# A minibinder against a putative sensory transduction regulator from Deinococcus hopiensis

The binder covers a surface made of an exposed strand, the helix beside it and a loop bearing acidic residues. This surface belongs to a putative sensory transduction regulator from Deinococcus hopiensis, and the sequence shown may be just one domain of it.

Target: MPSPNLPSVSKRSEQTVSNRPARSMASWTTLPFFLVTLSSASAGGAGGPAVTAPPTQVLAATPATVAKVFGTAGYRVTVSPASGNEDLSFTLVAGKYELGMWFSGCAGQGIDDACLRVTASIYDGPDAVKLTVEDVNRWNTHHYTHAYVLEDNTYVDSSFILRGGYTKAALLAWMQAYLDDLGDFEEEFFK

Starting 64-residue minibinder: MELVFERGRYIIERSRNSAGNVSYLIFYRDDDGEATVADVAPLPEDVSDEALDELIDRVAAERR

Predicted complex (target, then binder):
Amino acid sequence: MPSPNLPSVSKRSEQTVSNRPARSMASWTTLPFFLVTLSSASAGGAGGPAVTAPPTQVLAATPATVAKVFGTAGYRVTVSPASGNEDLSFTLVAGKYELGMWFSGCAGQGIDDACLRVTASIYDGPDAVKLTVEDVNRWNTHHYTHAYVLEDNTYVDSSFILRGGYTKAALLAWMQAYLDDLGDFEEEFFK
Amino acid sequence: MELVFERGRYIIERSRNSAGNVSYLIFYRDDDGEATVADVAPLPEDVSDEALDELIDRVAAERR
């Protein structure tokens, strides 16, 4: 059922996608015009050698620990702090992907406030391959990520529960699984 | 967040949570001018500039 208010689709994601479509936060279009050459030197999984916390140490459920885990693992992480009507969000570059990341169920707006969940999202631009409802349904029945279409964009999202604490190993494994699914998504729909 | 120190390509910003506790984010500014997270540290609010300068030295050494 379509919402009479488009921001209601973003209600679930109002604080997670910075209260607006994250077009600039995600790009994997098949058109050269929208291809950004991601010559970023930082690939995931290769932060500094074994100088970080043990992978099974339980970390506080905050954006701060998430930023440290990804930043020291070699991902390029930028932070858009909460201000005015905009919520805290990250942009994470992993190889050729630029992901939007947001936090939900937070005790406050600070980077060191406890949160329930972090969500990663990527979307295509207005010139990307247009998926049908049947395409989206088929993807969703066979994968642990979820795809959806909103305002001419296709999104692929995944979430990770932080509440209760989490380990570096679990968070990095989640990101790797998400990136693997993005690769499968591209192979299936963006030839 | 509040800028509290910078040296060369490194920028340190302080964030306060709802309980009043502070954390420090250390960013590295790349060749394109984008600041990316290099480290996050829990330090006292009254941390000295000298201690922040030494933190940058440690972060820079770990990134080599």

The structures are predictions, and each change in binding is a model's assessment of them rather than a measurement.

At the start, the binder's fourth strand pairs with target Val77 through the backbone of Val37. Binder Asp30 and Glu34 form salt bridges with target Arg76, and binder Asp39 forms one with target Lys68. Binder Ser15, Asn17, Ser18, Ser23 and Leu25 meet the target loop spanning Ile111 to Asp113. Each variant is made from the running best and compared with it. Mutated positions are always the binder's, and target residues are labelled as such.

## 1. T36F and R63L

Thr36, on the fourth strand, rests against target Arg76 and Val77, while helical Arg63 has no lasting contact. Predicted affinity falls sharply when both are replaced. The model finds no reliable placement for the binder, so neither mutation can be singled out.

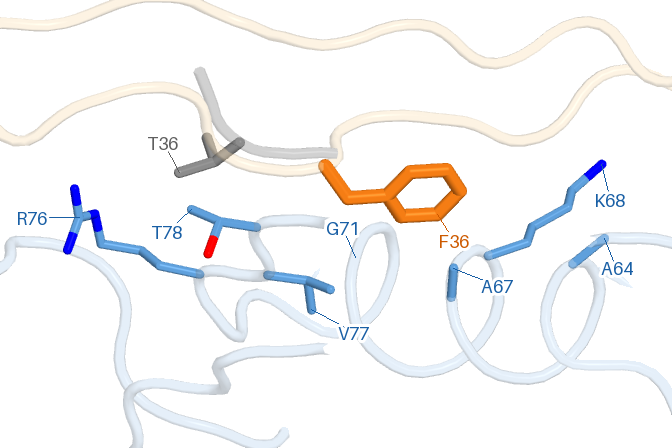
T36F, laid onto the earlier pose near target Arg76, Val77 and Thr78, with the old side chain gray, the new one orange and target residues blue. Only one of the repeated predictions is pictured each time, with dashes for its possible hydrogen bonds; only those that persist from model to model count as bonds in the text.

## 2. S23V and T36F

T36F now accompanies the replacement of Ser23, which hydrogen-bonds to target Asp112. The calculation strongly disfavors the pair, and the binding mode is again uncertain. Phe36 is common to both variants so far, but has not been tested alone.

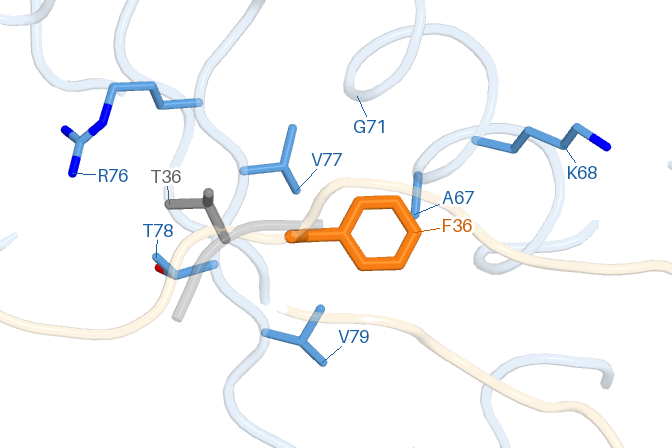
T36F, laid onto the earlier pose beside target Arg76, Val77 and Thr78.

## 3. T36F, A38V, P42K and R63L

The mutations of variant 1 are joined by changes at Ala38, which grazes target Thr72, and Pro42, a loop residue without a steady partner. Predicted affinity rises, and all four enter the running best.

Lys42 forms a salt bridge with target Asp112, and Phe36 lies against target Arg76. Val38 remains marginal and Leu63 makes no steady contact. The difference from variant 1 must come from A38V, P42K or both, and the new charge pair is the more evident explanation.

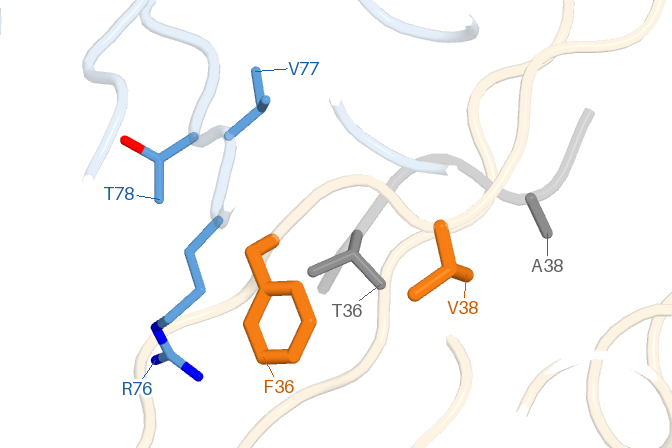
T36F and A38V, with target Arg76, Val77 and Thr78.

## 4. F27Y and V38Y

Phe27, on the third strand, contacts target Val79, and Val38 only brushes target Thr72. Tyrosine at both positions is predicted to be very harmful. No dependable complex emerges, although a hydroxyl beside a nonpolar partner or excess bulk at position 38 could be responsible.

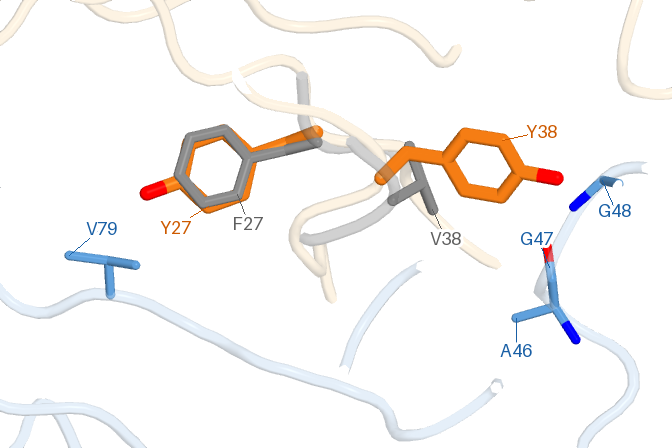
V38Y and F27Y, with target Ala46, Gly47, Gly48 and Val79.

## 5. D30Y, D39W, K42Y and A61K

Asp30, Asp39 and Lys42 form salt bridges with target Arg76, Lys68 and Asp112, respectively, whereas helical Ala61 has no regular partner. The mutations are predicted to destabilize the complex.

The binder docks differently. Tyr30 lies along target Thr52 to Pro55, hydrogen-bonding to the backbone of target Ala53. Trp39 meets target Thr72 to Gly74, Tyr42 meets target Tyr75, Ala94 and Gly95, and Lys61 stays free. The new aromatic contacts apparently fail to replace the charge pairs that may have set the original orientation.

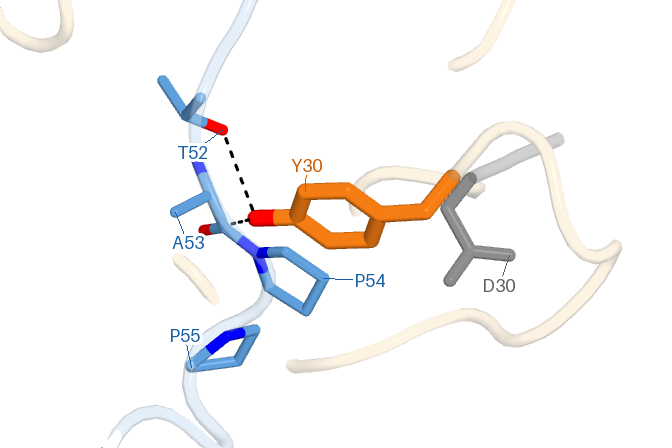
D30Y, with the old binder laid onto the new pose, near target Thr52, Ala53, Pro54 and Pro55.

## 6. E34K, A35G, F36M and E62D

Glu34 pairs with target Arg76 and touches target Thr78, while Phe36 leans on the same arginine. Ala35 skims target Val77 and Thr78, and Glu62 skims target Ala50 and Val51. Predicted affinity drops steeply.

Met36 contacts target Arg76 and Thr78, and binder Ser23 settles against target Asp112, but Lys34, Gly35 and Asp62 make only glancing contacts. The charge reversal removes a salt bridge and is a likely contributor. Glycine may also loosen the strand.

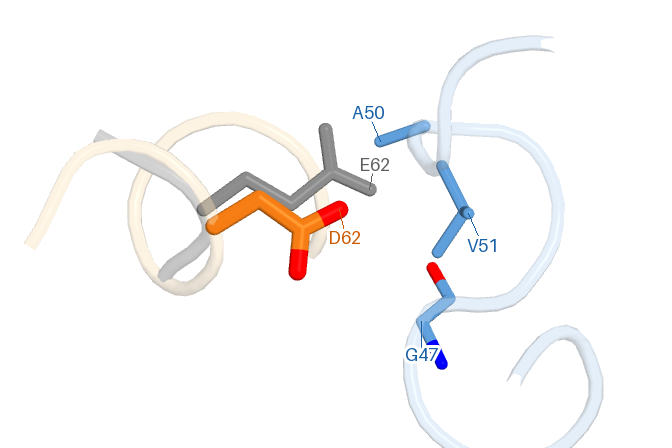
E62D, with the old binder laid onto the new pose, near target Gly47, Ala50 and Val51.

## 7. S18A, L25V, F27Y and F36M

Ser18 hydrogen-bonds to target Asp113 through both backbone and side chain. Leu25, Phe27 and Phe36 rest on target Ile111, Val79 and Arg76, respectively. This combination is heavily disfavored by the calculation, which cannot place the binder with certainty. Losing a hydroxyl while altering several nonpolar side chains may weaken too much of the interface at once.

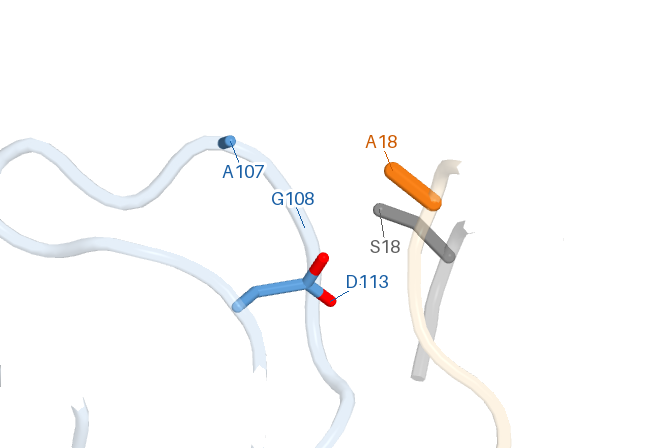
S18A, with target Ala107, Gly108 and Asp113.

## 8. S23V and A35E

Ser23 hydrogen-bonds to target Asp112, and Ala35 lies at the fringe of target Val77 and Thr78. The pair is predicted to stabilize the complex and is carried forward.

The binder moves somewhat, with Val23 against target Asp112 and Glu35 in a salt bridge with target Arg20. Binder Asn17 gains a hydrogen bond to target Asp112, perhaps compensating for the serine, but loses contact with target Asp113. Binder Ser15 leaves target Ile111. Either mutation could account for the gain, and the contrast with variant 2 suggests that the effect of S23V depends on the surrounding sequence.

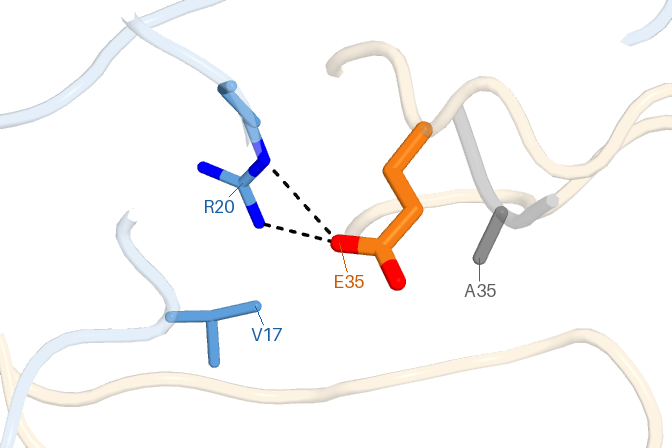
A35E, with target Val17 and Arg20.

## 9. E2Y and F27L

Glu2 has no consistent partner, while Phe27 now touches target Arg20 as well as Val79. The calculation disfavors this variant. Neither new residue holds a contact, although the binder adjusts so that its Ser15 and Val23 reach target Ile111. Leucine probably lacks the reach and flat face of the ring it replaces, but an effect of Tyr2 cannot be excluded.

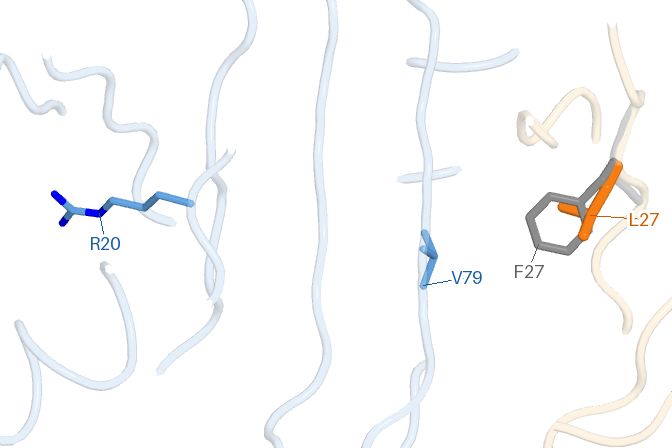
F27L, with target Arg20 and Val79.

## 10. A19N, F36Q, V40Y and L63N

Phe36 contacts target Arg76, and Val40 lies against target Lys68, to which its backbone hydrogen-bonds. Ala19 is just within reach of target Asp113, as Leu63 is of target Gly47 and Gly48. A large fall in affinity is predicted, with no trustworthy binding mode. Losing the ring at position 36 and crowding position 40 are both possible causes.

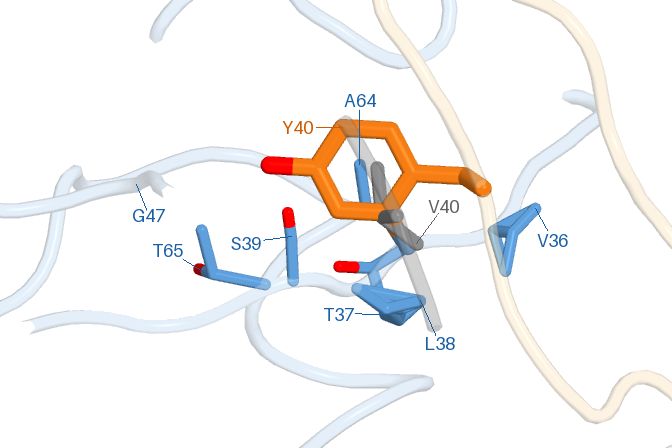
V40Y, with target residues including Gly47, Ala64 and Thr65.

## 11. M1K

The N-terminal Met1 rests on target Pro81. Lysine here is predicted to destabilize the complex severely. It still touches the proline, but the binder is displaced. The contacts do not explain so large an effect, though a charged side chain may suit this nonpolar spot poorly.

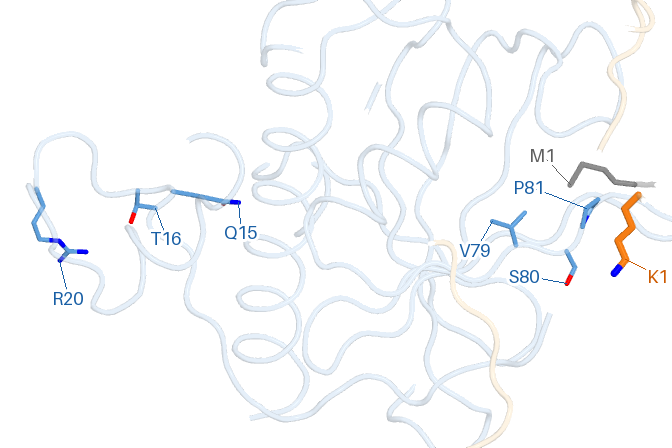
M1K, with target Arg20, Val79, Ser80 and Pro81.

## 12. N17Y, Y28W, D30S and E34D

Asn17 hydrogen-bonds to the backbone and side chain of target Asp112. Asp30 pairs with target Arg76, which Glu34 now only grazes, and Tyr28 has no stable contact. Together the mutations are predicted to be highly harmful, and the binder's position is unresolved. Removing polar anchors from both the acidic loop and the arginine is a plausible reason.

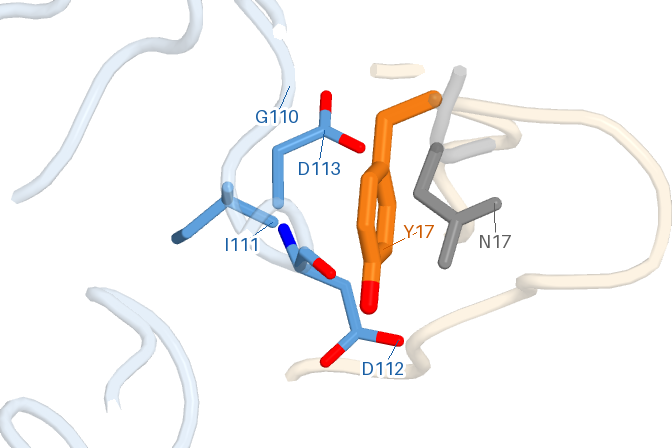
N17Y, laid onto the earlier pose beside target Ile111, Asp112 and Asp113.

## 13. S18E

This mutation changes only Ser18, the hydrogen-bonding partner of target Asp113. Predicted affinity falls a long way. The backbone hydrogen bond survives in an altered pose, but the side-chain bond is gone and Glu18 brings its negative charge close to the aspartate. Exchanging a donor for a repelling carboxylate probably explains the loss.

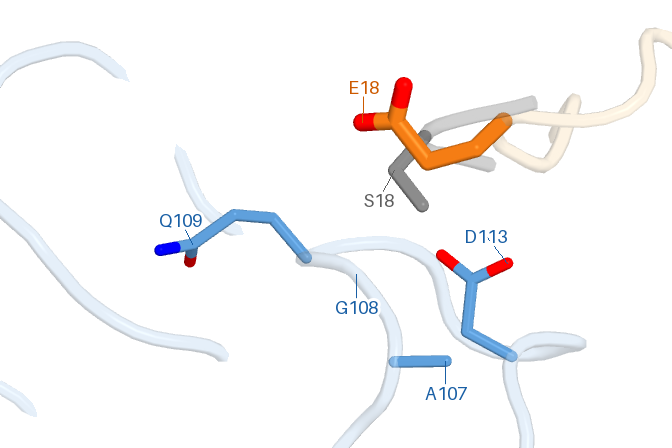
S18E, with target Ala107, Gly108, Gln109 and Asp113.

## 14. M1R

Met1, the partner of target Pro81, is now replaced by arginine. The calculation strongly disfavors it. The binder moves, and Arg1 leaves the proline, keeping only a faint contact with target Val79. Taken with M1K, this suggests that positive charge is unwelcome here, possibly because target Arg20 lies nearby.

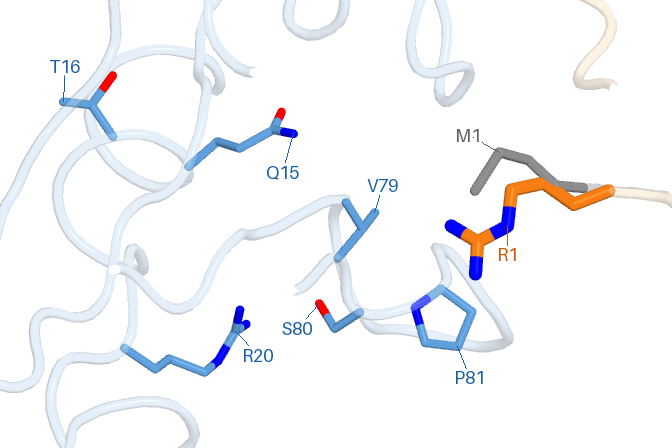
M1R, with target Arg20, Val79, Ser80 and Pro81.

## 15. R16Q, N17R, Y28E and E62F

Asn17 hydrogen-bonds to target Asp112, and Glu62 touches target Ala50. Arg16 and Tyr28 have no steady partners. The set is predicted to destabilize the complex greatly, and no well-defined arrangement is found. Although arginine complements an acidic loop in charge, it may, like tyrosine, be too large to reproduce the bonds of asparagine. The accompanying mutations leave this uncertain.

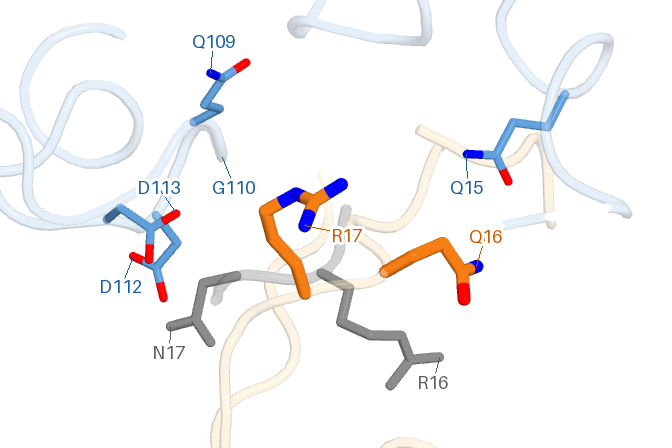
N17R and R16Q, laid onto the earlier pose near target Gln109, Gly110, Asp112 and Asp113.

## 16. M1V, S18Y, F27Y and V40Y

All four original residues are at the interface: Met1 at target Pro81, Ser18 at target Asp113, Phe27 at target Arg20 and Val79, and Val40 at target Lys68. Predicted affinity is far lower, and the model cannot settle on a complex. Every variant with Tyr27 or Tyr40 has fared this way, but neither mutation has been isolated.

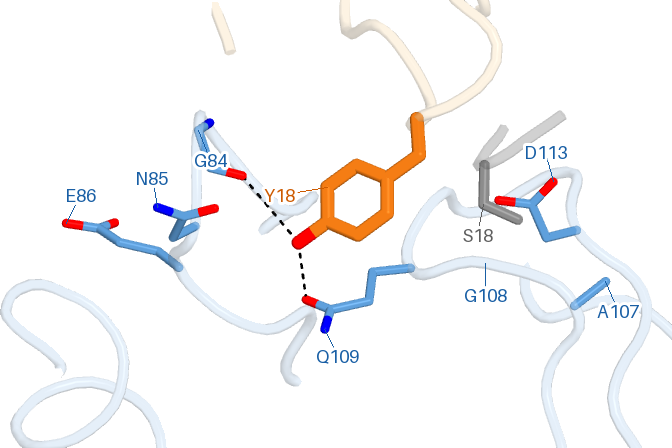
S18Y, with target residues including Ala107, Gly108, Gln109 and Asp113.

## 17. R64Q

The binder's C-terminal Arg64 makes no sustained contact with the target. Glutamine is predicted to be helpful and joins the running best. The binder repositions somewhat, yet Gln64 also has no steady partner, so the contacts do not explain the gain. Removing a positive charge might act at a distance.

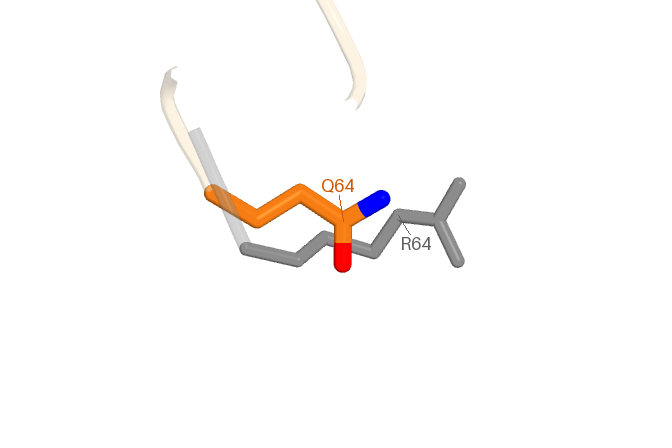
R64Q, with no target residue close enough to be drawn.

## 18. F36I

Phe36 lies against target Arg76. With isoleucine in its place, predicted affinity falls, and the running best keeps phenylalanine. Ile36 still touches the arginine, and a small rearrangement brings binder Val37 to target Val79 and binder Val40 to target Ala64. These additions evidently do not make up the loss, perhaps because a flat aromatic ring suits the guanidinium group better than a branched aliphatic chain does.

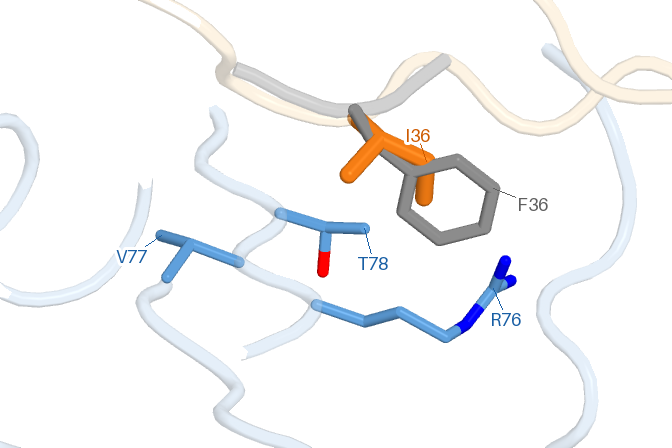
F36I, with target Arg76, Val77 and Thr78.

## The resulting design and what the target favors

The best design overall is variant 17, which carries S23V, A35E, T36F, A38V, P42K, R63L and R64Q. Its predicted binding is far better than that of the starting design, and its interface is modelled with confidence.

Final sequence: MELVFERGRYIIERSRNSAGNVVYLIFYRDDDGEEFVVDVAKLPEDVSDEALDELIDRVAAELQ

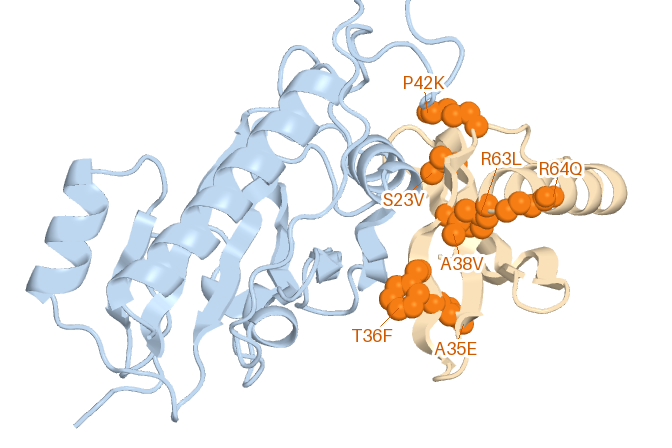
The whole final complex, with the target pale blue, the binder pale orange and the side chains that differ from the start as orange spheres.

The predictions favor a binder that pairs a strand with target Val77 and places complementary charges around it. Binder Val37 supplies the backbone pairing and covers target Ala67. Target Arg76 is met by acidic Asp30 and aromatic Phe36, which does better than isoleucine, while target Lys68 is met by acidic Asp39 and compact Val40. The salt bridge from Glu35 to target Arg20 is not among the final contacts, so its importance is uncertain.

At the target's acidic loop, the calculation favors small polar side chains at binder positions 17 and 18, supported by positive Lys42 and by Val23 against target Asp112. Nonpolar residues complete the interface: Leu25 on target Ile111, Phe27 on target Val79, and Met1 on target Val79 and Pro81. At the C-terminus, glutamine is preferred to arginine.

The clearest things to avoid, each predicted from a single mutation, are lysine or arginine at position 1 and glutamate at position 18. Combined mutations argue less firmly against bulky residues at 17, 38 and 40, tyrosine or leucine at 27, a charge reversal at 34, and exchanging the salt bridges for aromatic contacts.